Q: The target is a DUF3224 domain-containing protein from Pseudomonadota: MQITGTFNVDLTPADSDQNFGDHAQFGRMTLSKTFHGDLNGTSAGEMLSCRLPDAGSAGYVALEQFTGTVNGQSGSFVMQHYGVMSAQGQHLTLEILPGSGTDKLTGISGSVQIDIKDGTHHYTLDYELG

The starting antibody Fv is: VH: QITLKESGPTLVKPTQTLTLTCTVSGFRLFTLGLHWIRQPPGKALEWLGVIIMFDLTQYNAAFMSRLTITKDNSKNQVVLTMNNMDPVDTATYYCARYDDRNGALDYWGQGTLVTVSS VL: DIQMTQSPSSLSASVGDRVTITCKASQDISKKLAWYQQKPGKAPKLLIYDASNIATGVPDRFSGSGYGTDFTFTISSLQPEDIATYFCQQSDNFYATFGQGTKLEIK

In silico complex, binder last:
């Protein structure tokens, strides 16, 4: 099943406990999203990041829980993020954490792609219920 | 040498869409946050929004429905788009760099005055 | 929503005077406060970050202090080139909320 829509995201910085000086700059954020379209609901989660200012690159990992409806079916699931960016571009992977689905979403698995068009965040979720 | 420069139209009619471009040099755009701030004539600074790494954005709630910030790392540019302009949106628009090593907005563009009138 | 309240809104002082401007946050922002100078017709310039750290190239007559909700900006000996509007800004989140400004004049 492939479904689409948009989302808004809200970020709140948090202090990092890690300080390795100026070369590798660690960061923490909490995030929340509001989803529109075939995903209808909200999510909340945590993000850890590292920036390398001199190299011009950065990486992050995140975990977030979605709560709402997927194509009209209610429940929750967890997504995990992996992102890397450099001068050559960025690569972003979002996958559903297997076993995280609840209620009508029990057994959900899949992946998410994000595309930004005219400043709007668009998602494409490829999922299965199994 | 670190520079930021705002460019775009200086006169916009009510209801039109404003597009401003901030062109940066002297640093790598995608490792730092870039903010848009405006200042109506004779008034306080008003934060509009920020774009940071991975094109993550935050917007002032008062403008969120009509404000979009995008980034093109290959051109070292950040673009502000603001729909449905009104005469109250007349202001000088600035882009500014956030560098968490300095903890603040350490470099600002010169600003560009945008007048919204019929 | 973090609100920043500056006082006074304007002040007039003589060259050599000690000048003090205060900024109050509506909630605890720890040390996450910056001060900017804006001369007429110019962009703001960062003076102080993290409440008390003087930015590169800023004269040492400028200083800042505070923690939590109450912050103070001081010019130890006012100079003619210090005519400007001064703004505080909280940096506890990405909403770069500014105070309303303090217009400083030389009498």
């Amino acid at each position: 099943m492939q479904i689409t829509g948009t989302f808004n995201v809200d970020l709140t910085p948090a202090d990092s406990d890690q300080n390795f000086g100026d070369h590798a700059q660690f960061g923490r954020m909490t995030l929340s999203k509001t989803f529109h379209g075939d995903l209808n609901g909200t999510s909340a989660g945590e993000m850890l990041s590292c920036r390398l200012p001199d190299a011009g690159s950065a990486g992050y990992v995140a975990l977030e829980q979605f709560t709402g409806t997927v194509n009209g079916q209610s429940g929750s699931f967890v997504m995990q993020h992996y992102g890397v960016m450099s001068a050559q571009g960025q690569h972003l992977t979002l996958e559903i954490l297997p076993g995280s689905g609840t209620d009508k979403l029990t057994g959900i698995s899949g992946s998410v792609q994000i595309d930004i068009k005219d400043g709007t965040h668009h998602y494409t979720l490829d999922y299965e219920l199994g | 040498q670190i520079t930021l420069k705002e460019s775009g139209p200086t006169l916009v009619k009510p209801t039109q869409t404003l597009t401003l471009t901030c062109t940066v040099s002297g640093f790598r755009l995608f490792t730092l946050g870039l903010h848009w701030i405006r200042q109506p004539p004779g008034k306080a600074l008003e934060w509009l929004g920020v774009i940071i790494m991975f094109d993550l954005t935050q917007y002032n709630a008062a403008f969120m429905s009509r404000l979009t910030i995008t980034k093109d790392n290959s051109k070292n540019q950040v673009v502000l788009t603001m729909n449905n302009m009104d005469p109250v949106d007349t202001a000088t628009y600035y882009c500014a760099r956030y560098d968490d090593r300095n903890g603040a907005l350490d470099y600002w563009g010169q600003g560009t005055l945008v007048t919204v009138s019929s | 929503d973090i609100q920043m309240t500056q006082s006074p809104s304007s002040l007039s002082a003589s060259v050599g005077d000690r000048v003090t401007i205060t900024c109050k946050a509506s909630q605890d922002i720890s040390k996450k406060l910056a001060w900017y100078q804006q001369k007429p017709g110019k962009a703001p310039k960062l003076l102080i970050y993290d409440a008390s750290n003087i930015a590169t190239g800023v004269p040492d007559r400028f200083s800042g202090s505070g923690y939590g909700t109450d912050f103070t900006f001081t010019i130890s000996s006012l100079q003619p080139e210090d005519i400007a509007t001064y703004f505080c800004q909280q940096s506890d989140n990405f909403y770069a909320t500014f105070g309303q400004g303090t217009k400083l004049e030389i009498k």

A: Every structure and binding outcome here comes from computational prediction, not measurement.

Q: Numbering sequentially along each chain, with H: for heavy, L: for light and no prefix for the target, the first swap is H:Thr31Ile. The threonine touches Gly56, and its backbone hydrogen-bonds to Arg51. Is binding enhanced?

A: No, predicted binding is essentially unaltered. Isoleucine lies against Arg51, Pro53 and Gly56, but the hydrogen bond goes, as does H:Met53's contact with Arg51. Gains and losses may cancel, and the starting sequence remains the working design.

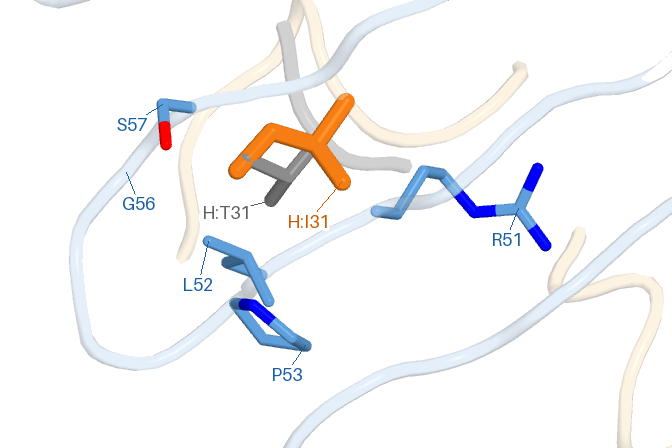
H:Thr31Ile beside Arg51, Pro53 and Gly56, with the old side chain gray, the new one orange and target residues blue. Dashes in these pictures mark polar contacts in a single prediction; a bond that most other predictions lack is treated as absent in the text.

Q: The next mutant combines H:Phe30Glu, H:Phe54Met and H:Asp55Asn. H:Phe30 touches Gly56, Met85 and Ser86; H:Phe54 covers Tyr60, Gly83, Val84, Met85 and Gln90; H:Asp55 meets Ile116. Upgrade or downgrade?

A: A predicted downgrade. No reliable binding arrangement emerges, so contacts cannot explain it. Removing aromatic rings from around Met85 is a plausible cause, though no swap is isolated.

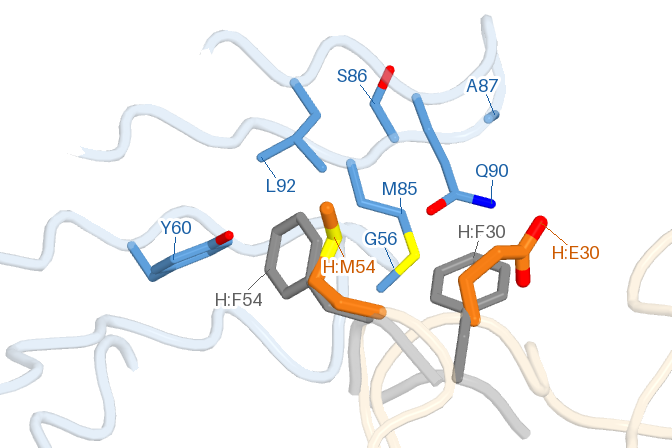
H:Phe54Met and H:Phe30Glu near Gly56, Tyr60 and Met85.

Q: Any binding benefit from H:Thr31Asn, H:Phe54Ile and H:Asp100Glu together? The threonine contacts Arg51 and Gly56, the phenylalanine covers the Tyr60 and Met85 patch, and the aspartate forms a salt bridge with Arg51.

A: None; the combination is a predicted liability. Again the antibody cannot be placed with confidence. This mutant also lacks the H:Phe54 ring, which suggests, without proving, that it matters.

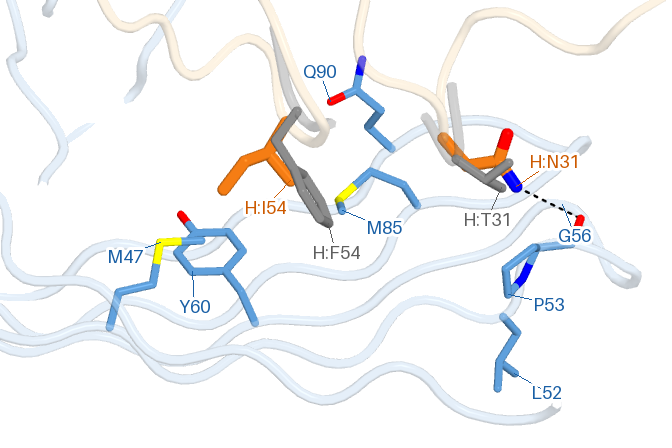
H:Phe54Ile and H:Thr31Asn near Pro53, Tyr60 and Met85.

Q: In CDR-H2, H:Gln58 hydrogen-bonds to Asp10 and the Leu11 backbone. Does H:Gln58Tyr strengthen or weaken the complex?

A: It does neither in the prediction, and is not kept. The antibody sits differently, with tyrosine against Gly56, Ser86 and Ala87 and bonded to the backbones of Gly56 and Ala87. That says little about how tyrosine would suit the original site.

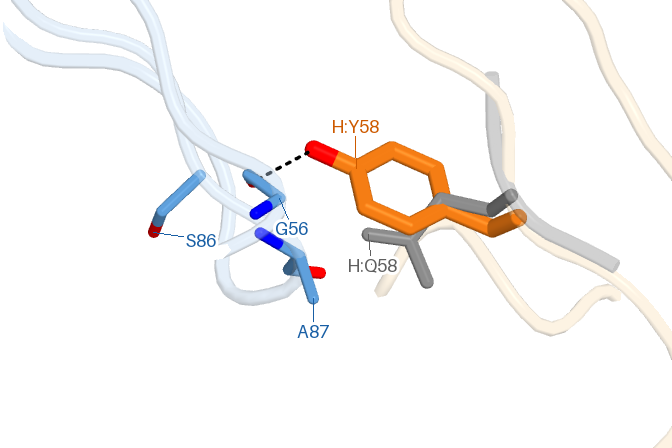
H:Gln58Tyr near Gly56, Ser86 and Ala87, with the earlier binder overlaid on the new pose.

Q: In CDR-H1, H:Phe30 rests on Gly56, Met85 and Ser86, while H:Leu32 only grazes Arg51. Do H:Phe30Met and H:Leu32Asp leave binding intact?

A: Yes, essentially untouched as modelled, so the working design stays. Methionine retains Met85 and Ser86, apparently an adequate substitute for the ring, while aspartate finds no stable partner. Elsewhere, H:Arg101 gains a salt bridge to Asp54 and H:Thr31 loses its bond to Arg51.

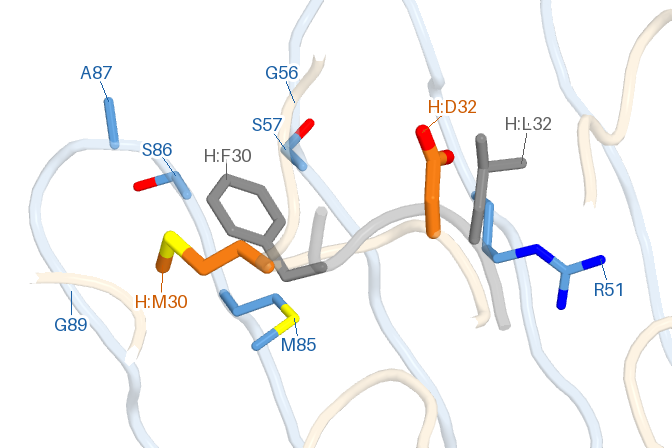
H:Phe30Met and H:Leu32Asp near Arg51, Met85 and Ser86.

Q: H:Leu56 touches Leu11 and Met47, while H:Gly103 in CDR-H3 has no consistent contact. With H:Leu56Ile and H:Gly103Arg, is binding tightened or loosened?

A: Tightened, by the look of the prediction, and both swaps enter the working design. Isoleucine sits against Val9 and Leu11, and arginine forms a salt bridge with Asp15. Reaching an acidic residue from a position that had no side chain is an appealing explanation, but either swap could contribute.

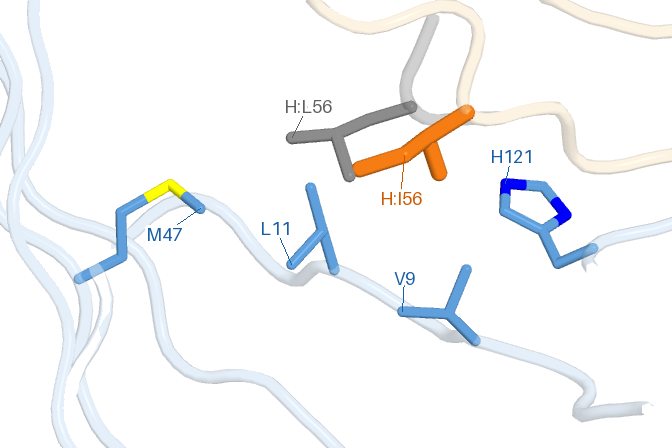
H:Leu56Ile among Val9, Leu11 and Met47.

Q: In CDR-L3, L:Phe94 lies against Leu11, Pro13 and Met29. Is binding enhanced by L:Phe94Gln?

A: No, predicted binding is diminished. Glutamine keeps only Pro13. A polar amide is probably a poor replacement for a broad ring over these nonpolar side chains.

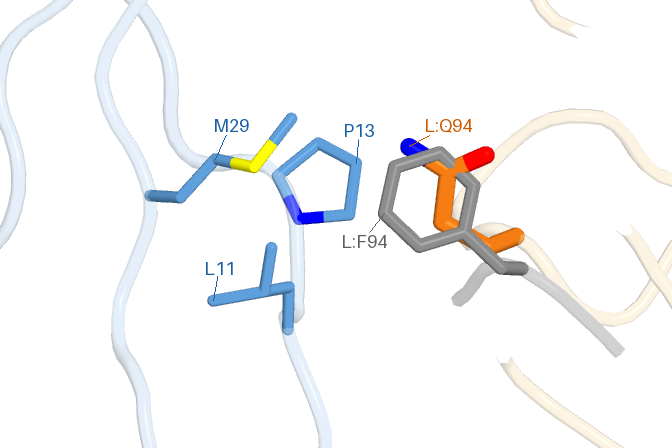
L:Phe94Gln beside Leu11, Pro13 and Met29.

Q: In the working design, H:Leu32 now touches Arg51 and H:Ile52 touches Leu11. Is H:Leu32Asp with H:Ile52His an upgrade or a downgrade?

A: A computed upgrade, and both are kept. Histidine still meets Leu11, and aspartate has no lasting contact, so the swapped residues' contacts explain little. The effect may be indirect: H:Arg28 gains Ala55 and a hydrogen bond to the Asp54 backbone, although H:Asp99 loses a salt bridge with Arg51.

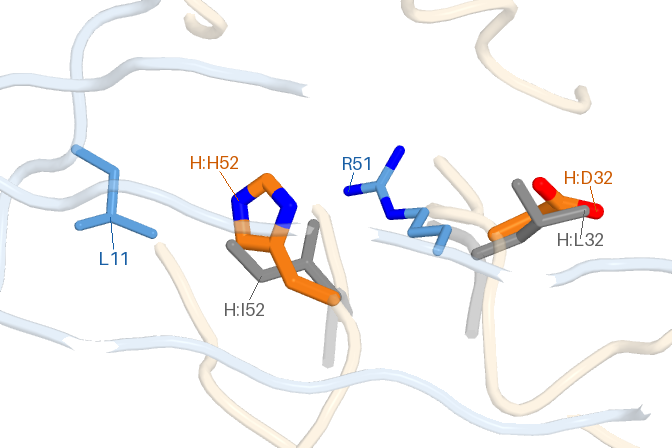
H:Ile52His and H:Leu32Asp with Leu11 and Arg51.

Q: Any binding benefit from H:Gln58Ser? The glutamine lies along Asp10 and Leu11, hydrogen-bonding to each.

A: None. It is a liability in this prediction. Serine bonds to the Val9 backbone but gives up Asp10 and Leu11, and that exchange seems not to pay here.

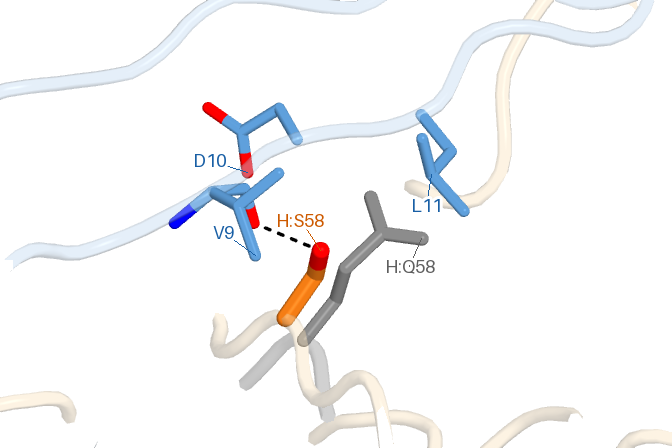
H:Gln58Ser beside Val9, Asp10 and Leu11.

Q: Its neighbour H:Thr57 hydrogen-bonds to the Gly119 backbone. Does H:Thr57Ile strengthen or weaken the complex?

A: It strengthens the modelled complex and joins the working design. Isoleucine rests against Gly119 and His121, and its backbone hydrogen-bonds to His121. Nearby, H:Met53 gains Ser49, H:Phe54 gains Gly59 and H:Ile56 regains Val9. The larger, nonpolar side chain may help seat the whole CDR-H2 stretch.

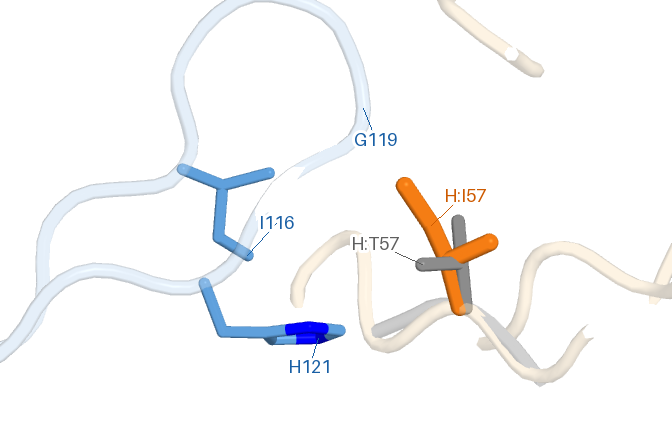
H:Thr57Ile near Ile116, Gly119 and His121.

Q: H:Phe30 now touches Met85 and Ala87, H:Phe54 spreads over the patch around Tyr60 and Met85, and L:Phe94 covers Leu11, Thr12, Pro13 and Met29. Do H:Phe30Ile, H:Phe54Thr and L:Phe94Asn leave binding intact?

A: No, they severely impair predicted binding. Isoleucine still reaches Met85, along with Ser86, but threonine holds only Tyr60 and Met85, and asparagine merely brushes Asp10. Stripping nonpolar cover from separate patches at once probably accounts for the large drop, though each swap's share is unknown.

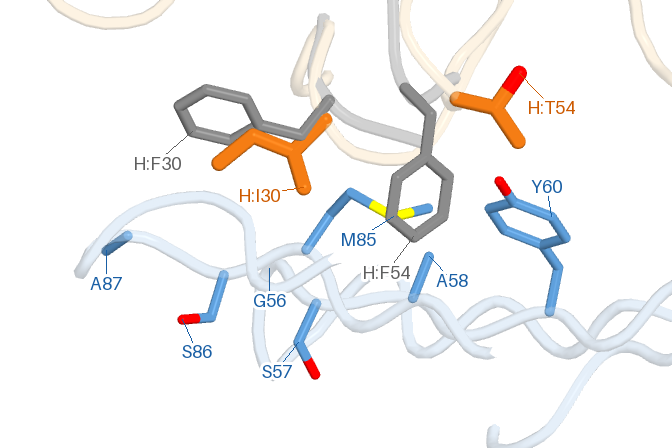
H:Phe54Thr and H:Phe30Ile near Tyr60, Met85 and Ser86.

Q: H:Tyr59 hydrogen-bonds to the Gly119 backbone. H:Arg101 pairs with Asp22, bonds to Asn19 and the Gly21 backbone, and touches Gln25. With H:Tyr59Asn and H:Arg101Tyr, is binding tightened or loosened?

A: Greatly loosened, going by the prediction. Asparagine makes no dependable contact, and the new tyrosine keeps Asn19 and Gln25 but loses Gly21 and the salt bridge. H:Met53 and H:Phe54 also shed some packing. Shorter reach at one position and lost charge at the other could both matter.

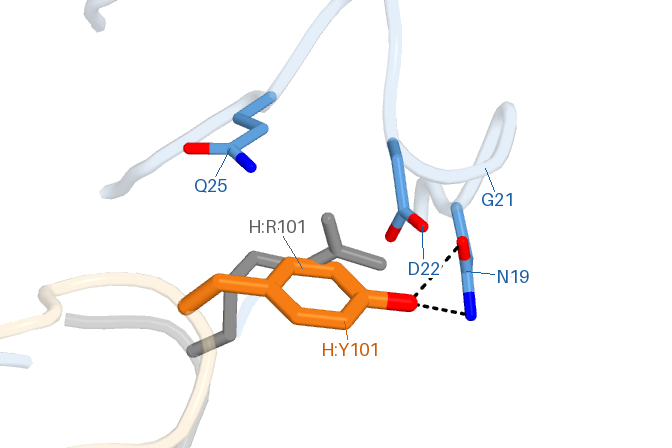
H:Arg101Tyr beside Asn19, Gly21, Asp22 and Gln25.

Q: Is binding enhanced by H:Phe30Met, H:Gly33Thr and H:Asp55Asn? The phenylalanine meets Met85 and Ala87, the glycine has no regular partner, and the aspartate skims Ile116 and His121.

A: Yes, predicted binding is enhanced, and all three carry forward. Methionine lies on Met85 and Ser86, asparagine settles against Ile116, and H:Arg103 picks up Pro13. Threonine does not engage the target consistently. A neutral amide may suit nonpolar Ile116 better than a charge does, or threonine may shape the loop, but these effects cannot be separated.

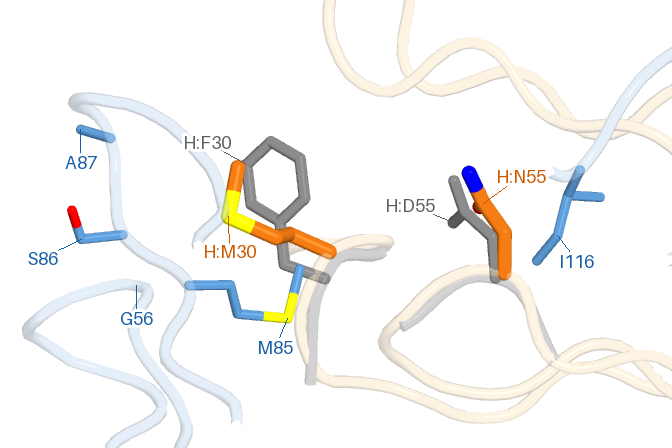
H:Phe30Met and H:Asp55Asn near Met85, Ser86 and Ile116.

Q: H:Arg103 touches Pro13, bonds to the Ala14 backbone and pairs with Asp15. L:Asp92 grazes Thr12 and Pro13, and L:Phe94 covers Leu11 through Pro13 plus Met29. Is the mutant with H:Arg103Lys, L:Asp92Leu and L:Phe94Tyr an upgrade or a downgrade?

A: Neither; a predicted sideways move, and it is not adopted. Lysine keeps only Pro13, leucine stays marginal, and tyrosine preserves the ring's contacts except Met29. L:Lys32 takes up a salt bridge with Asp15, perhaps compensating for the arginine.

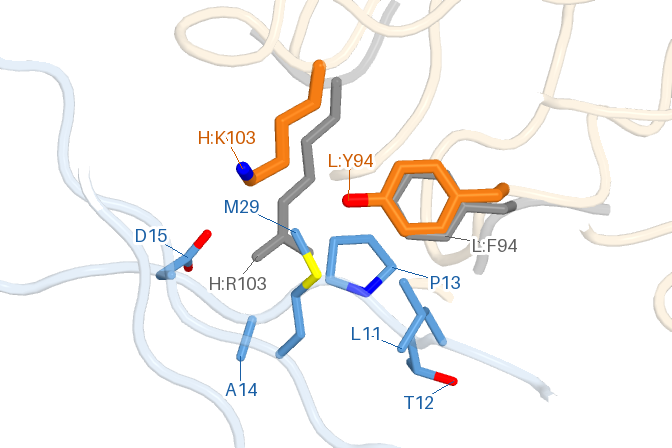
L:Phe94Tyr and H:Arg103Lys near Leu11, Pro13, Asp15 and Met29.

Q: Any binding benefit from L:Phe94Gln in the current working design, where the ring touches Leu11, Thr12, Pro13 and Met29?

A: None; it is again a computed liability. Glutamine has no firm hold on the target, and H:Arg103 loses its bond to Ala14. Given that the tyrosine-containing mutant holds up, this position appears to want an aromatic ring.

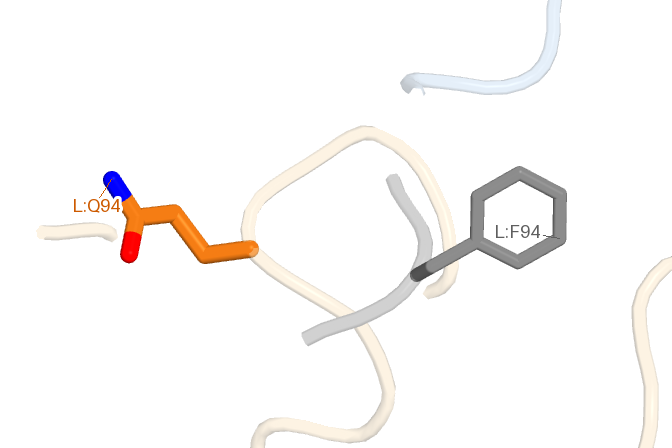
L:Phe94Gln, with the earlier binder overlaid on the new pose and no target residues drawn.

Q: H:Thr31 now touches Arg51 and Ser57, with its backbone bonded to Arg51. Does H:Thr31Ile strengthen or weaken this complex?

A: Neither, as modelled, so threonine stays. Isoleucine extends to Gly56, Ala58 and Met85, but the hydrogen bond disappears again. The extra packing may only repay that loss.

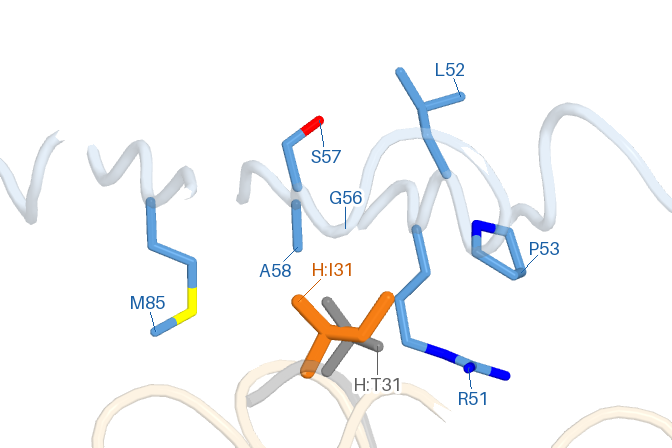
H:Thr31Ile among Arg51, Gly56, Ser57, Ala58 and Met85.

Q: H:Gln58 now touches Asp10 and Leu11 but hydrogen-bonds only to the Leu11 backbone. Does H:Gln58Ser leave binding intact here?

A: Yes, predicted binding is essentially untouched, and glutamine stays. Serine bonds to Asp10 as well as the Val9 backbone, while L:Tyr95 loses its bond to Asp10. Earlier this swap costs the position an Asp10 bond and here it supplies one, which may explain the different outcomes.

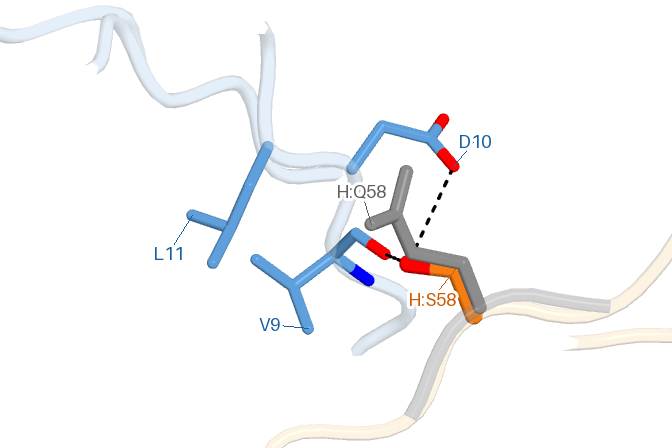
H:Gln58Ser with Val9, Asp10 and Leu11.

Q: Which design comes out best overall?

A: The working design carrying H:Phe30Met, H:Leu32Asp, H:Gly33Thr, H:Ile52His, H:Asp55Asn, H:Leu56Ile, H:Thr57Ile and H:Gly103Arg, with the light chain unchanged. It is predicted to bind far better than the start, with a confidently modelled interface in which H:Asp32 now forms a salt bridge with Arg51.

Its sequence is: VH: QITLKESGPTLVKPTQTLTLTCTVSGFRLMTDTLHWIRQPPGKALEWLGVIHMFNIIQYNAAFMSRLTITKDNSKNQVVLTMNNMDPVDTATYYCARYDDRNRALDYWGQGTLVTVSS VL: DIQMTQSPSSLSASVGDRVTITCKASQDISKKLAWYQQKPGKAPKLLIYDASNIATGVPDRFSGSGYGTDFTFTISSLQPEDIATYFCQQSDNFYATFGQGTKLEIK

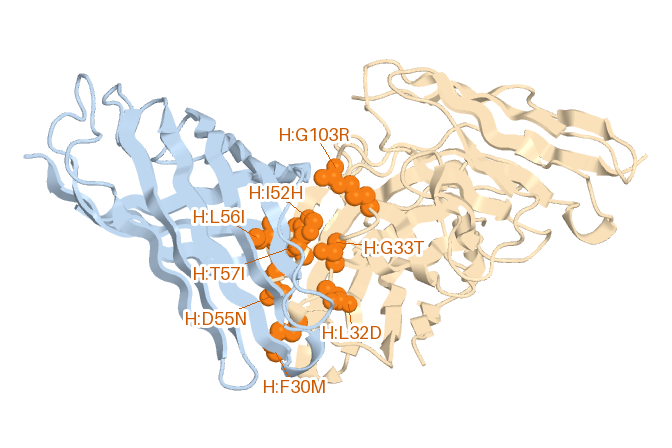
The whole final complex, with the target pale blue, the binder pale orange and side chains that differ from the start as orange spheres.

Q: What does this target want from a binder?

A: The predictions favor aromatic rings on its largely nonpolar patches: L:Phe94 over Leu11, Pro13 and Met29, and H:Phe54 over Tyr60 and Met85, though the evidence for H:Phe54 comes only from combined swaps. H:Ile57 against Gly119 and His121 is the one gain traceable to a single swap. The favored combinations also place nonpolar H:Met30 on Met85 and H:Ile56 on Leu11, with neutral H:Asn55 by Ile116.

Around that packing, they favor complementary charges: H:Arg101 for Asp22, H:Arg103 or a nearby lysine for Asp15, and H:Asp32 and H:Asp100 for Arg51. H:Gln58 and H:Tyr59 add hydrogen bonds to the target's backbone. They argue against trading the rings at H:Phe54 and L:Phe94 for smaller or nonaromatic polar side chains, against giving up H:Tyr59 and H:Arg101 together, and against expecting a gain from extra bulk at H:Thr31 that costs its hydrogen bond.